Point mutations in a minibinder directed at GrlR

The target was GrlR, a negative regulator of type III secretion, from Alphaproteobacteria.

Target sequence: MLPDGRYSAWFRIPDKEGMGIITLADGRLSGGDTVIAYSGSYIQNGDAFTATIATRRHADGQPTIFGIDEVEIDLVGTSKTTTASCRGVVKQRPDVPFEVVLVRMEG

Starting binder sequence: SMIKIKIGDVEFEASAEEVERALKDVLKLKKIRDENGFNVSEEMAALLLMLVLLFDNGLKADVFSVKNPKEFLEYIKEEVKKANQ

Structure prediction before any mutation:
């Protein structure tokens, strides 16, 4: 199971990638990058990790890798000590494969 | 000692200890992802470093306005190296 703390999120679709910072605590997920905010919830059972995430723009800047600012994302993946590898479904773009890797930050 | 940092139009200082910790975390993250078949570019590592430093200092900046993210990463590496000498 992932401990509470701050995580880097590296995510990709075909031909595009991005990064953000998230905080996991008490079943709640929050974070973002300098233009997009993430919020949601997660559940862990052993090494199984699932999450539901919504995004919204909080500042002017580049478009998201999805081309839209507000998406709902379901993640399913597995954790190992302080990392998680997930696949996702973006509800607004369900045809696009989406992958996320979370790695716990020491700071 | 303090390291001067500029990200886009935002300028600030952070302790060398704080900056070194952020740099080590970012390089560790890049190594882990590279070893797992995710080729993280130096540009993406630099952007992550900028995000960490901004968030840790309660600041917001348009990191997408930074033209040379690789140069930022190298600047931070050199400043940390100087602070450890």
């Amino acid at each position: 199971m992932l401990p509470d703390g701050r995580y880097s999120a590296w995510f990709r679709i075909p031909d595009k990638e991005g990064m953000g910072i998230i905080t996991l605590a008490d079943g709640r997920l929050s974070g973002g990058d300098t233009v997009i905010a993430y919020s949601g919830s997660y559940i862990q059972n052993g090494d199984a990790f699932t999450a539901t995430i919504a995004t919204r723009r909080h500042a002017d800047g580049q478009p998201t890798i999805f081309g839209i600012d507000e998406v709902e994302i379901d993640l399913v993946g597995t954790s190992k000590t302080t990392t998680a590898s997930c696949r996702g479904v973006v509800k607004q773009r369900p045809d696009v494969p989406f992958e996320v890797v979370l790695v716990r930050m020491e700071g | 000692s303090m390291i001067k940092i500029k990200i886009g139009d935002v300028e600030f200082e952070a302790s060398a200890e704080e900056v070194e910790r952020a740099l080590k975390d970012v390089l560790k993250l890049k190594k882990i992802r590279d070893e797992n078949g995710f080729n993280v570019s130096e540009e993406m590592a630099a952007l992550l470093l900028m995000l960490v430093l901004l968030f840790d200092n309660g600041l917001k900046a348009d990191v997408f306005s930074v033209k040379n993210p690789k140069e930022f990463l190298e600047y931070i590496k050199e400043e940390v190296k100087k602070a450890n000498q």

All structures and effects on binding described here were predicted by computation, and none was measured at the bench.

The first mutant, with valine in place of Leu48 in the binder's second helix, was predicted to bind worse than the starting design. Leucine had rested against target Ser8, Met19 and Ile21, whereas the mutant could not be placed reliably on GrlR. Valine is shorter and less suited to a helix, and either property may have contributed. The starting design remained the current lead.

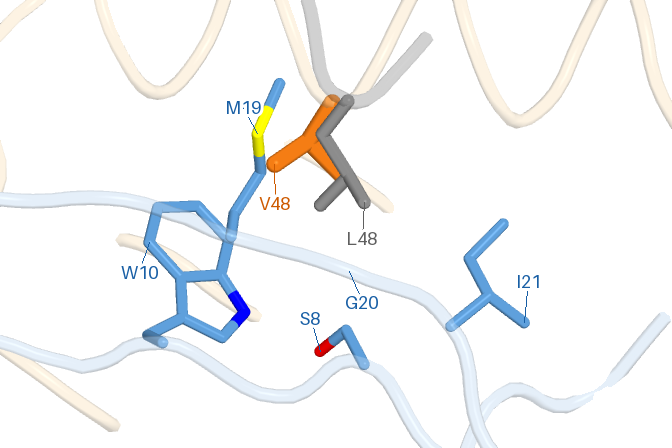
Valine (orange) in place of binder Leu48 (gray), with target Ser8, Trp10, Met19, Gly20 and Ile21 in blue. Throughout, dashed lines are the polar contacts of just the one model drawn; only those that persist from model to model count as bonds in the text.

Tyrosine in place of Val52, one turn further along, gave a predicted loss. Valine had touched target Met105, and with tyrosine the arrangement of the complex became uncertain. The site may have lacked room for a bulky aromatic ring.

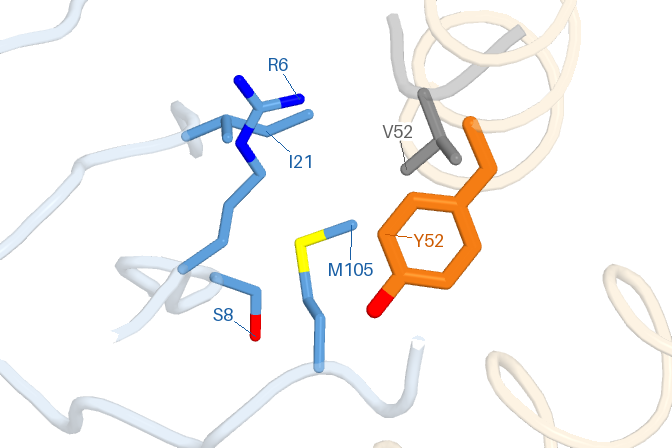
Tyrosine in place of binder Val52, with target Arg6, Ser8, Ile21 and Met105.

Phenylalanine in place of Arg33, in the binder's first helix, left predicted binding about the same. Arginine had made no consistent contact, while the ring reached target Ser8, Trp10, Val101 and Val103. Binder Met44, Leu51 and Phe55 also gained contacts with target Trp10, Met19 and Thr34, respectively. These additions brought no evident benefit, and the mutation was not kept.

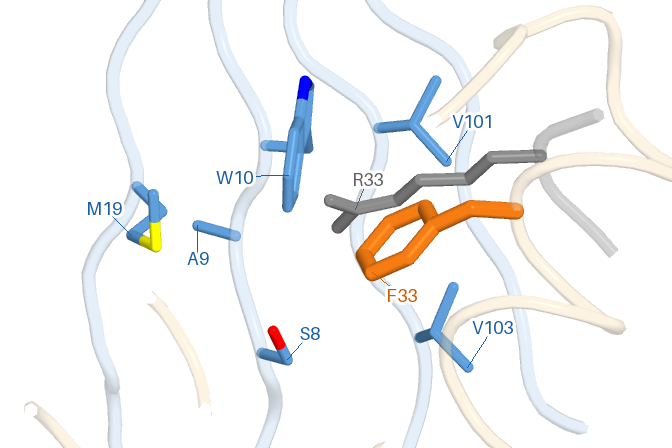
Phenylalanine in place of binder Arg33, with target Ser8, Trp10, Val101 and Val103.

With arginine in place of Lys28, also in the first helix, the binder was predicted to bind better. Lysine had formed a salt bridge with target Glu106, whereas arginine donated a hydrogen bond to the backbone of target Arg104. Its longer reach and additional donors probably allowed this while preserving the positive charge. This mutant became the current lead.

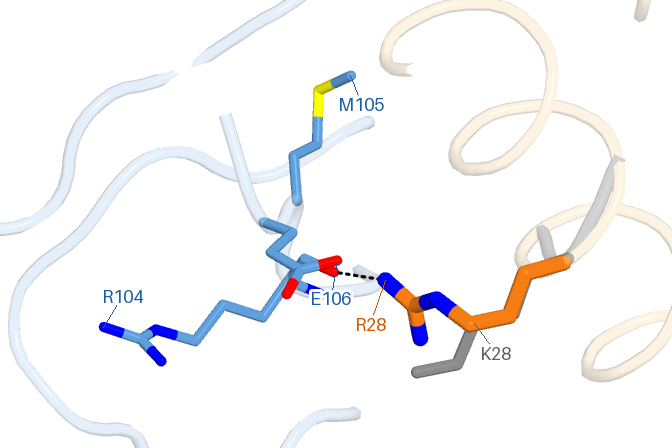
Arginine in place of binder Lys28, with target Arg104, Met105 and Glu106.

Asparagine in place of Met44, in the second helix, made little difference to predicted binding. Methionine had lain across target Trp10, Glu17, Gly18 and Met19; asparagine still touched Glu17 and Met19 and hydrogen-bonded to the former. Binder Phe38 gained contact with target Phe11, while binder Leu51 lost target Gly20 and Ile21. The polar bond may have offset the reduced packing, and Met44 was retained.

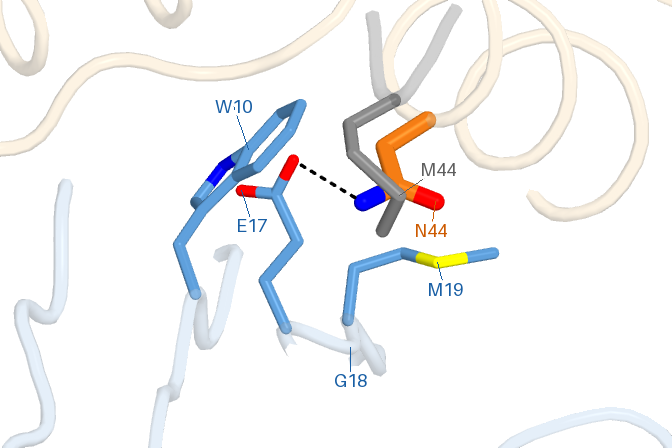
Asparagine in place of binder Met44, with target Trp10, Glu17, Gly18 and Met19.

The mutant with glutamate in place of Arg33 was predicted to bind about as well as the current lead and was set aside. In that lead, the arginine now leaned against target Trp10, Val101 and Val103, and glutamate met the same residues. The sign of the charge apparently mattered little beside this largely nonpolar patch.

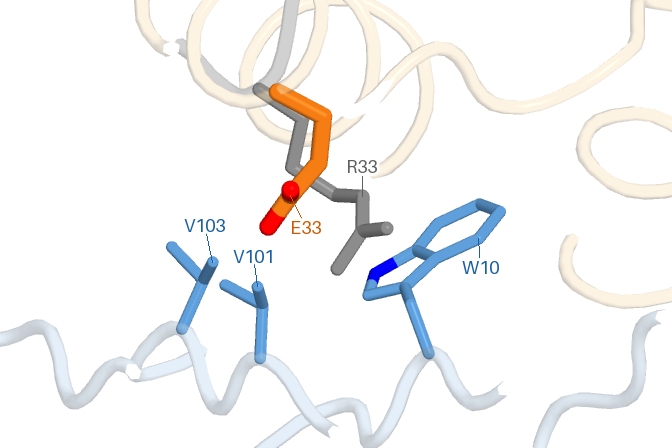
Glutamate in place of binder Arg33, with target Trp10, Val101 and Val103.

Lysine in place of Asp25, in the first helix, produced a large predicted loss. Aspartate had touched target Glu106 and hydrogen-bonded to its backbone, despite the closeness of their negative charges. Lysine might have seemed the more complementary choice, yet it yielded no dependable model of the complex. Its side chain cannot accept a hydrogen bond, which suggested that the backbone interaction outweighed the repulsion.

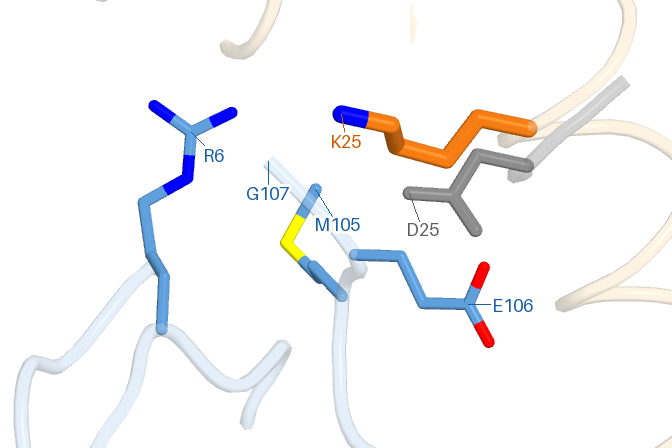
Lysine in place of binder Asp25, with target Arg6, Met105, Glu106 and Gly107.

A binder with glycine in place of Asp25 was predicted to bind worse. The hydrogen bond to target Glu106 disappeared, and no lasting contact replaced it. As with lysine, relieving the like-charge pairing apparently did not repay the lost bond, and glycine may also have loosened the helix. Asp25 stayed.

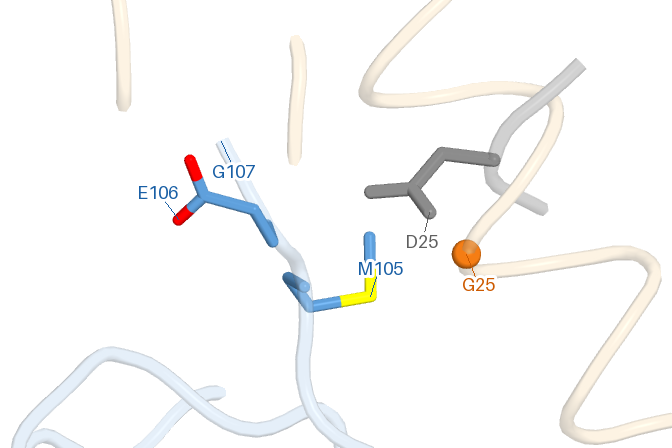
Glycine in place of binder Asp25, with target Met105, Glu106 and Gly107.

Phenylalanine in place of Arg33, this time alongside binder Arg28, left predicted binding essentially unchanged. The ring kept arginine's contacts with target Trp10, Val101 and Val103 and added Ser8. Binder Leu29 gained target Ser8 and binder Phe38 gained target Glu99, but binder Val52 parted from target Ile21. Wider contact again gave no advantage, and the current lead stood.

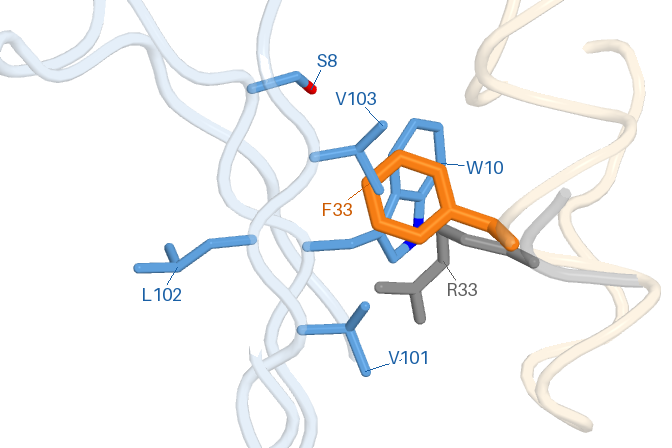
Phenylalanine in place of binder Arg33, with target Ser8, Trp10, Val101, Leu102 and Val103.

With alanine in place of Leu48, the binder was predicted to bind far worse. Leucine had contacted target Ser8 and Trp10 in the current lead, and the mutant had no well-defined position on the target. Together with the valine result, this suggested that a sizeable nonpolar side chain was needed to span the gap between the helix and the target's strands.

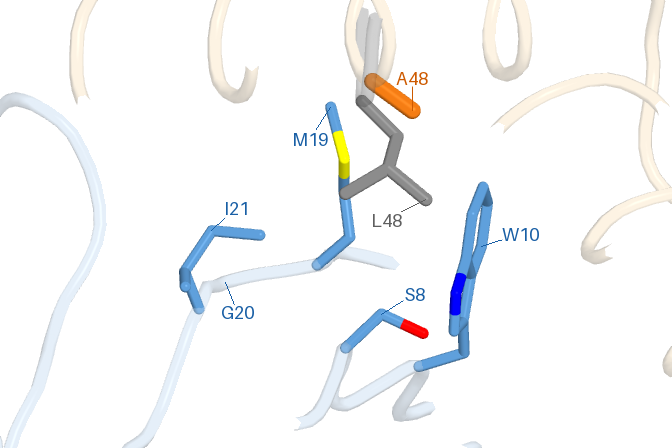
Alanine in place of binder Leu48, with target Ser8, Trp10, Met19 and Ile21.

Tryptophan in place of Arg33 was predicted to be roughly neutral and was not carried forward. The indole covered target Ser8 and Met19 as well as arginine's partners Trp10, Val101 and Val103. Meanwhile, binder Leu51 lost target Gly20 and binder Val52 lost target Ile21, so extra packing by the first helix may have come at the expense of the second.

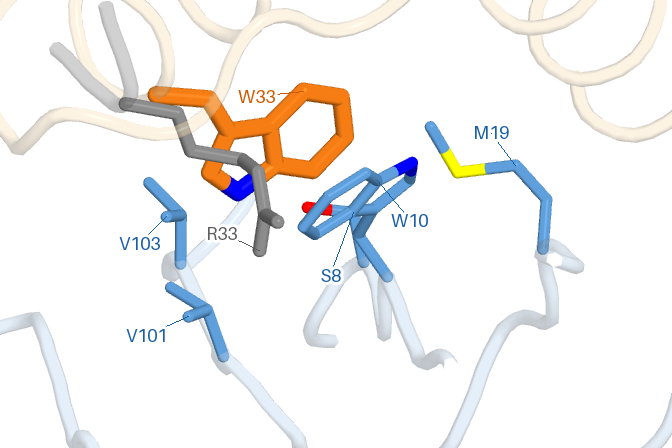
Tryptophan in place of binder Arg33, with target Ser8, Trp10, Met19, Val101 and Val103.

Proline in place of Leu51, in the second helix, caused a large predicted loss. Leucine had nestled among target Met19, Gly20, Ile21, Asp33 and Thr34, and no trustworthy complex emerged without it. Proline lacks a backbone amide hydrogen and probably distorted the helix, besides removing much of that packing.

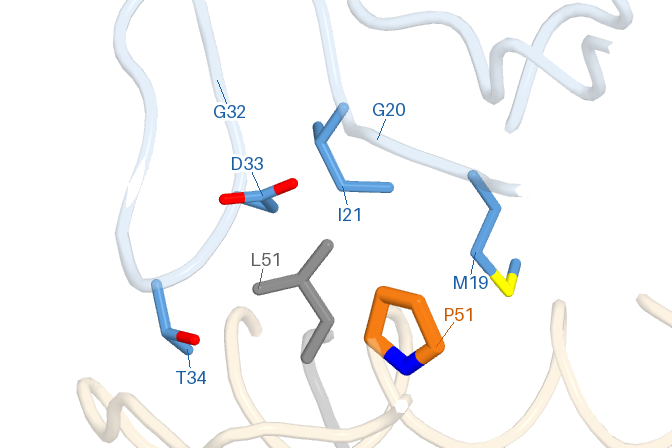
Proline in place of binder Leu51, with target Met19, Gly20, Ile21, Asp33 and Thr34.

Leucine in place of Arg28 resulted in a predicted loss. It could not reproduce the hydrogen bond to the backbone of target Arg104 and found no stable partner. Binder Leu29 gained target Trp10, binder Phe55 lost target Asp33, and the charge of binder Asp25 no longer lay near target Glu106. The site appeared to prefer a long, positively charged donor, and Arg28 was kept.

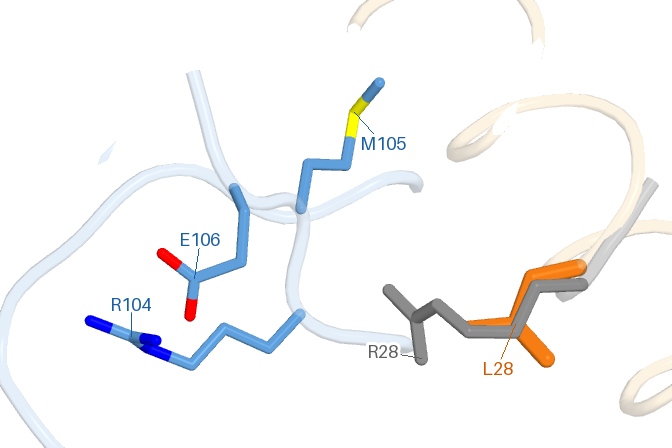
Leucine in place of binder Arg28, with target Arg104, Met105 and Glu106.

The mutant with arginine in place of Leu51 was predicted to bind far worse. Leucine had fitted between target Met19 to Ile21 and the target loop bearing Asp33 and Thr34, whereas arginine left the binding mode unresolved. Even with Asp33 nearby, burying a long, charged side chain there was probably too costly.

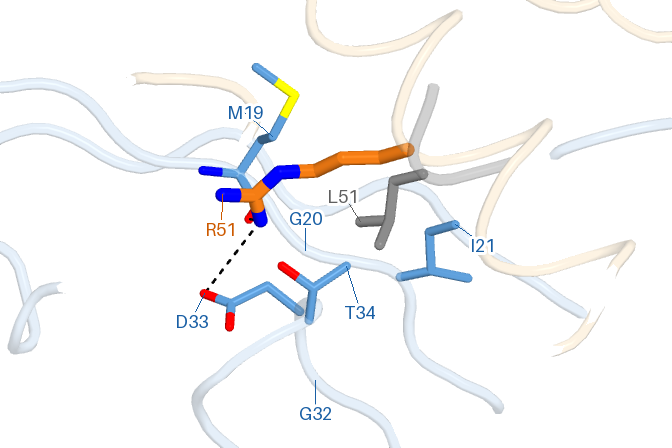
Arginine in place of binder Leu51, with target Met19, Gly20, Ile21, Asp33 and Thr34.

Phenylalanine in place of Leu29, in the first helix, led to a large predicted loss. Leucine had sat against target Val103 and Met105, and the mutant could not be positioned with any certainty. Since both side chains are hydrophobic, the size and rigid shape of the ring were the likelier cause.

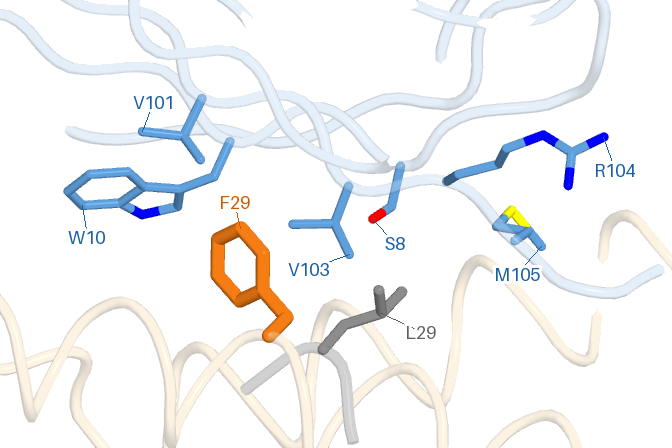
Phenylalanine in place of binder Leu29, with target Ser8, Trp10, Val103 and Met105.

Glutamine in place of Phe55, in the second helix, gave a predicted gain. Phenylalanine had touched target Ile21, Gly32 and Asp33; glutamine kept Ile21 and formed a hydrogen bond with target Arg6. That polar pairing seemed to outweigh the lost packing, which included binder Leu29 against target Met105 and binder Val52 against target Ile21. The mutant, carrying Arg28 and Gln55, became the current lead.

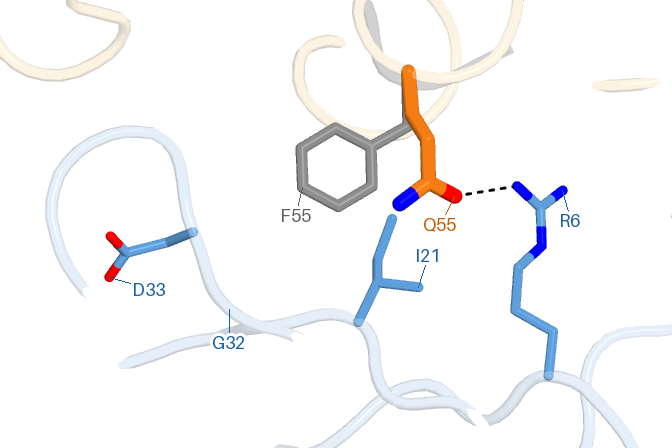
Glutamine in place of binder Phe55, with target Arg6, Ile21, Gly32 and Asp33.

With alanine in place of Arg33, the binder was predicted to bind far better, and the mutation was kept. Of arginine's target partners Trp10, Val101 and Val103, alanine retained only Trp10. However, binder Leu29 gained target Ser8 and Met105, and binder Asn36 reached target Val101, while binder Asp25 lost target Met105. A small, helix-favoring residue may have let its neighbors settle against the target as glutamate, phenylalanine and tryptophan could not, although those were tested without Gln55.

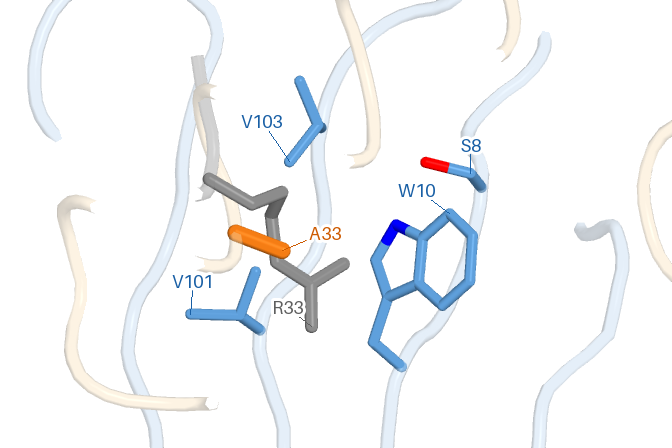
Alanine in place of binder Arg33, with target Ser8, Trp10, Val101 and Val103.

The best design overall combined Arg28, Ala33 and Gln55. Its interface was modelled with confidence, and it was predicted to bind far better than the starting design.

Final binder sequence: SMIKIKIGDVEFEASAEEVERALKDVLRLKKIADENGFNVSEEMAALLLMLVLLQDNGLKADVFSVKNPKEFLEYIKEEVKKANQ

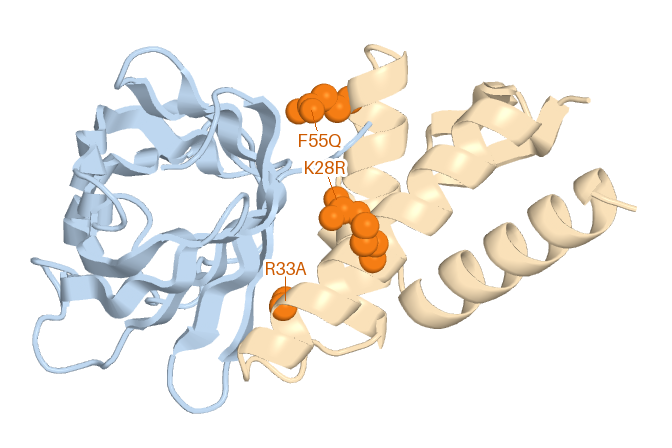
The final complex, with the target pale blue, the binder pale orange and the side chains that differ from the start as orange spheres.

Overall, the predictions favored a binder with closely fitted nonpolar side chains over target Trp10, Met19, Ile21 and Val103. Leucine was preferred at binder positions 29, 48 and 51, valine over tyrosine at 52, and a small residue at 33, while position 44 tolerated asparagine. Binder Phe38 and Phe64 added broad aromatic contacts from loops but were never varied.

Around this core, the predictions favored hydrogen-bonding side chains. In the final model, binder Asp25 engaged the backbone of target Glu106 and Gly107, and binder Arg28 bonded to the backbone of target Arg104 while forming a salt bridge with target Glu106. Binder Gln55 joined its neighbor Asp56 in holding target Arg6. The changes to avoid, by these predictions, were lysine or glycine at binder position 25, leucine at 28, aromatic bulk at 29 or 52, a shorter side chain at 48, and proline or arginine at 51.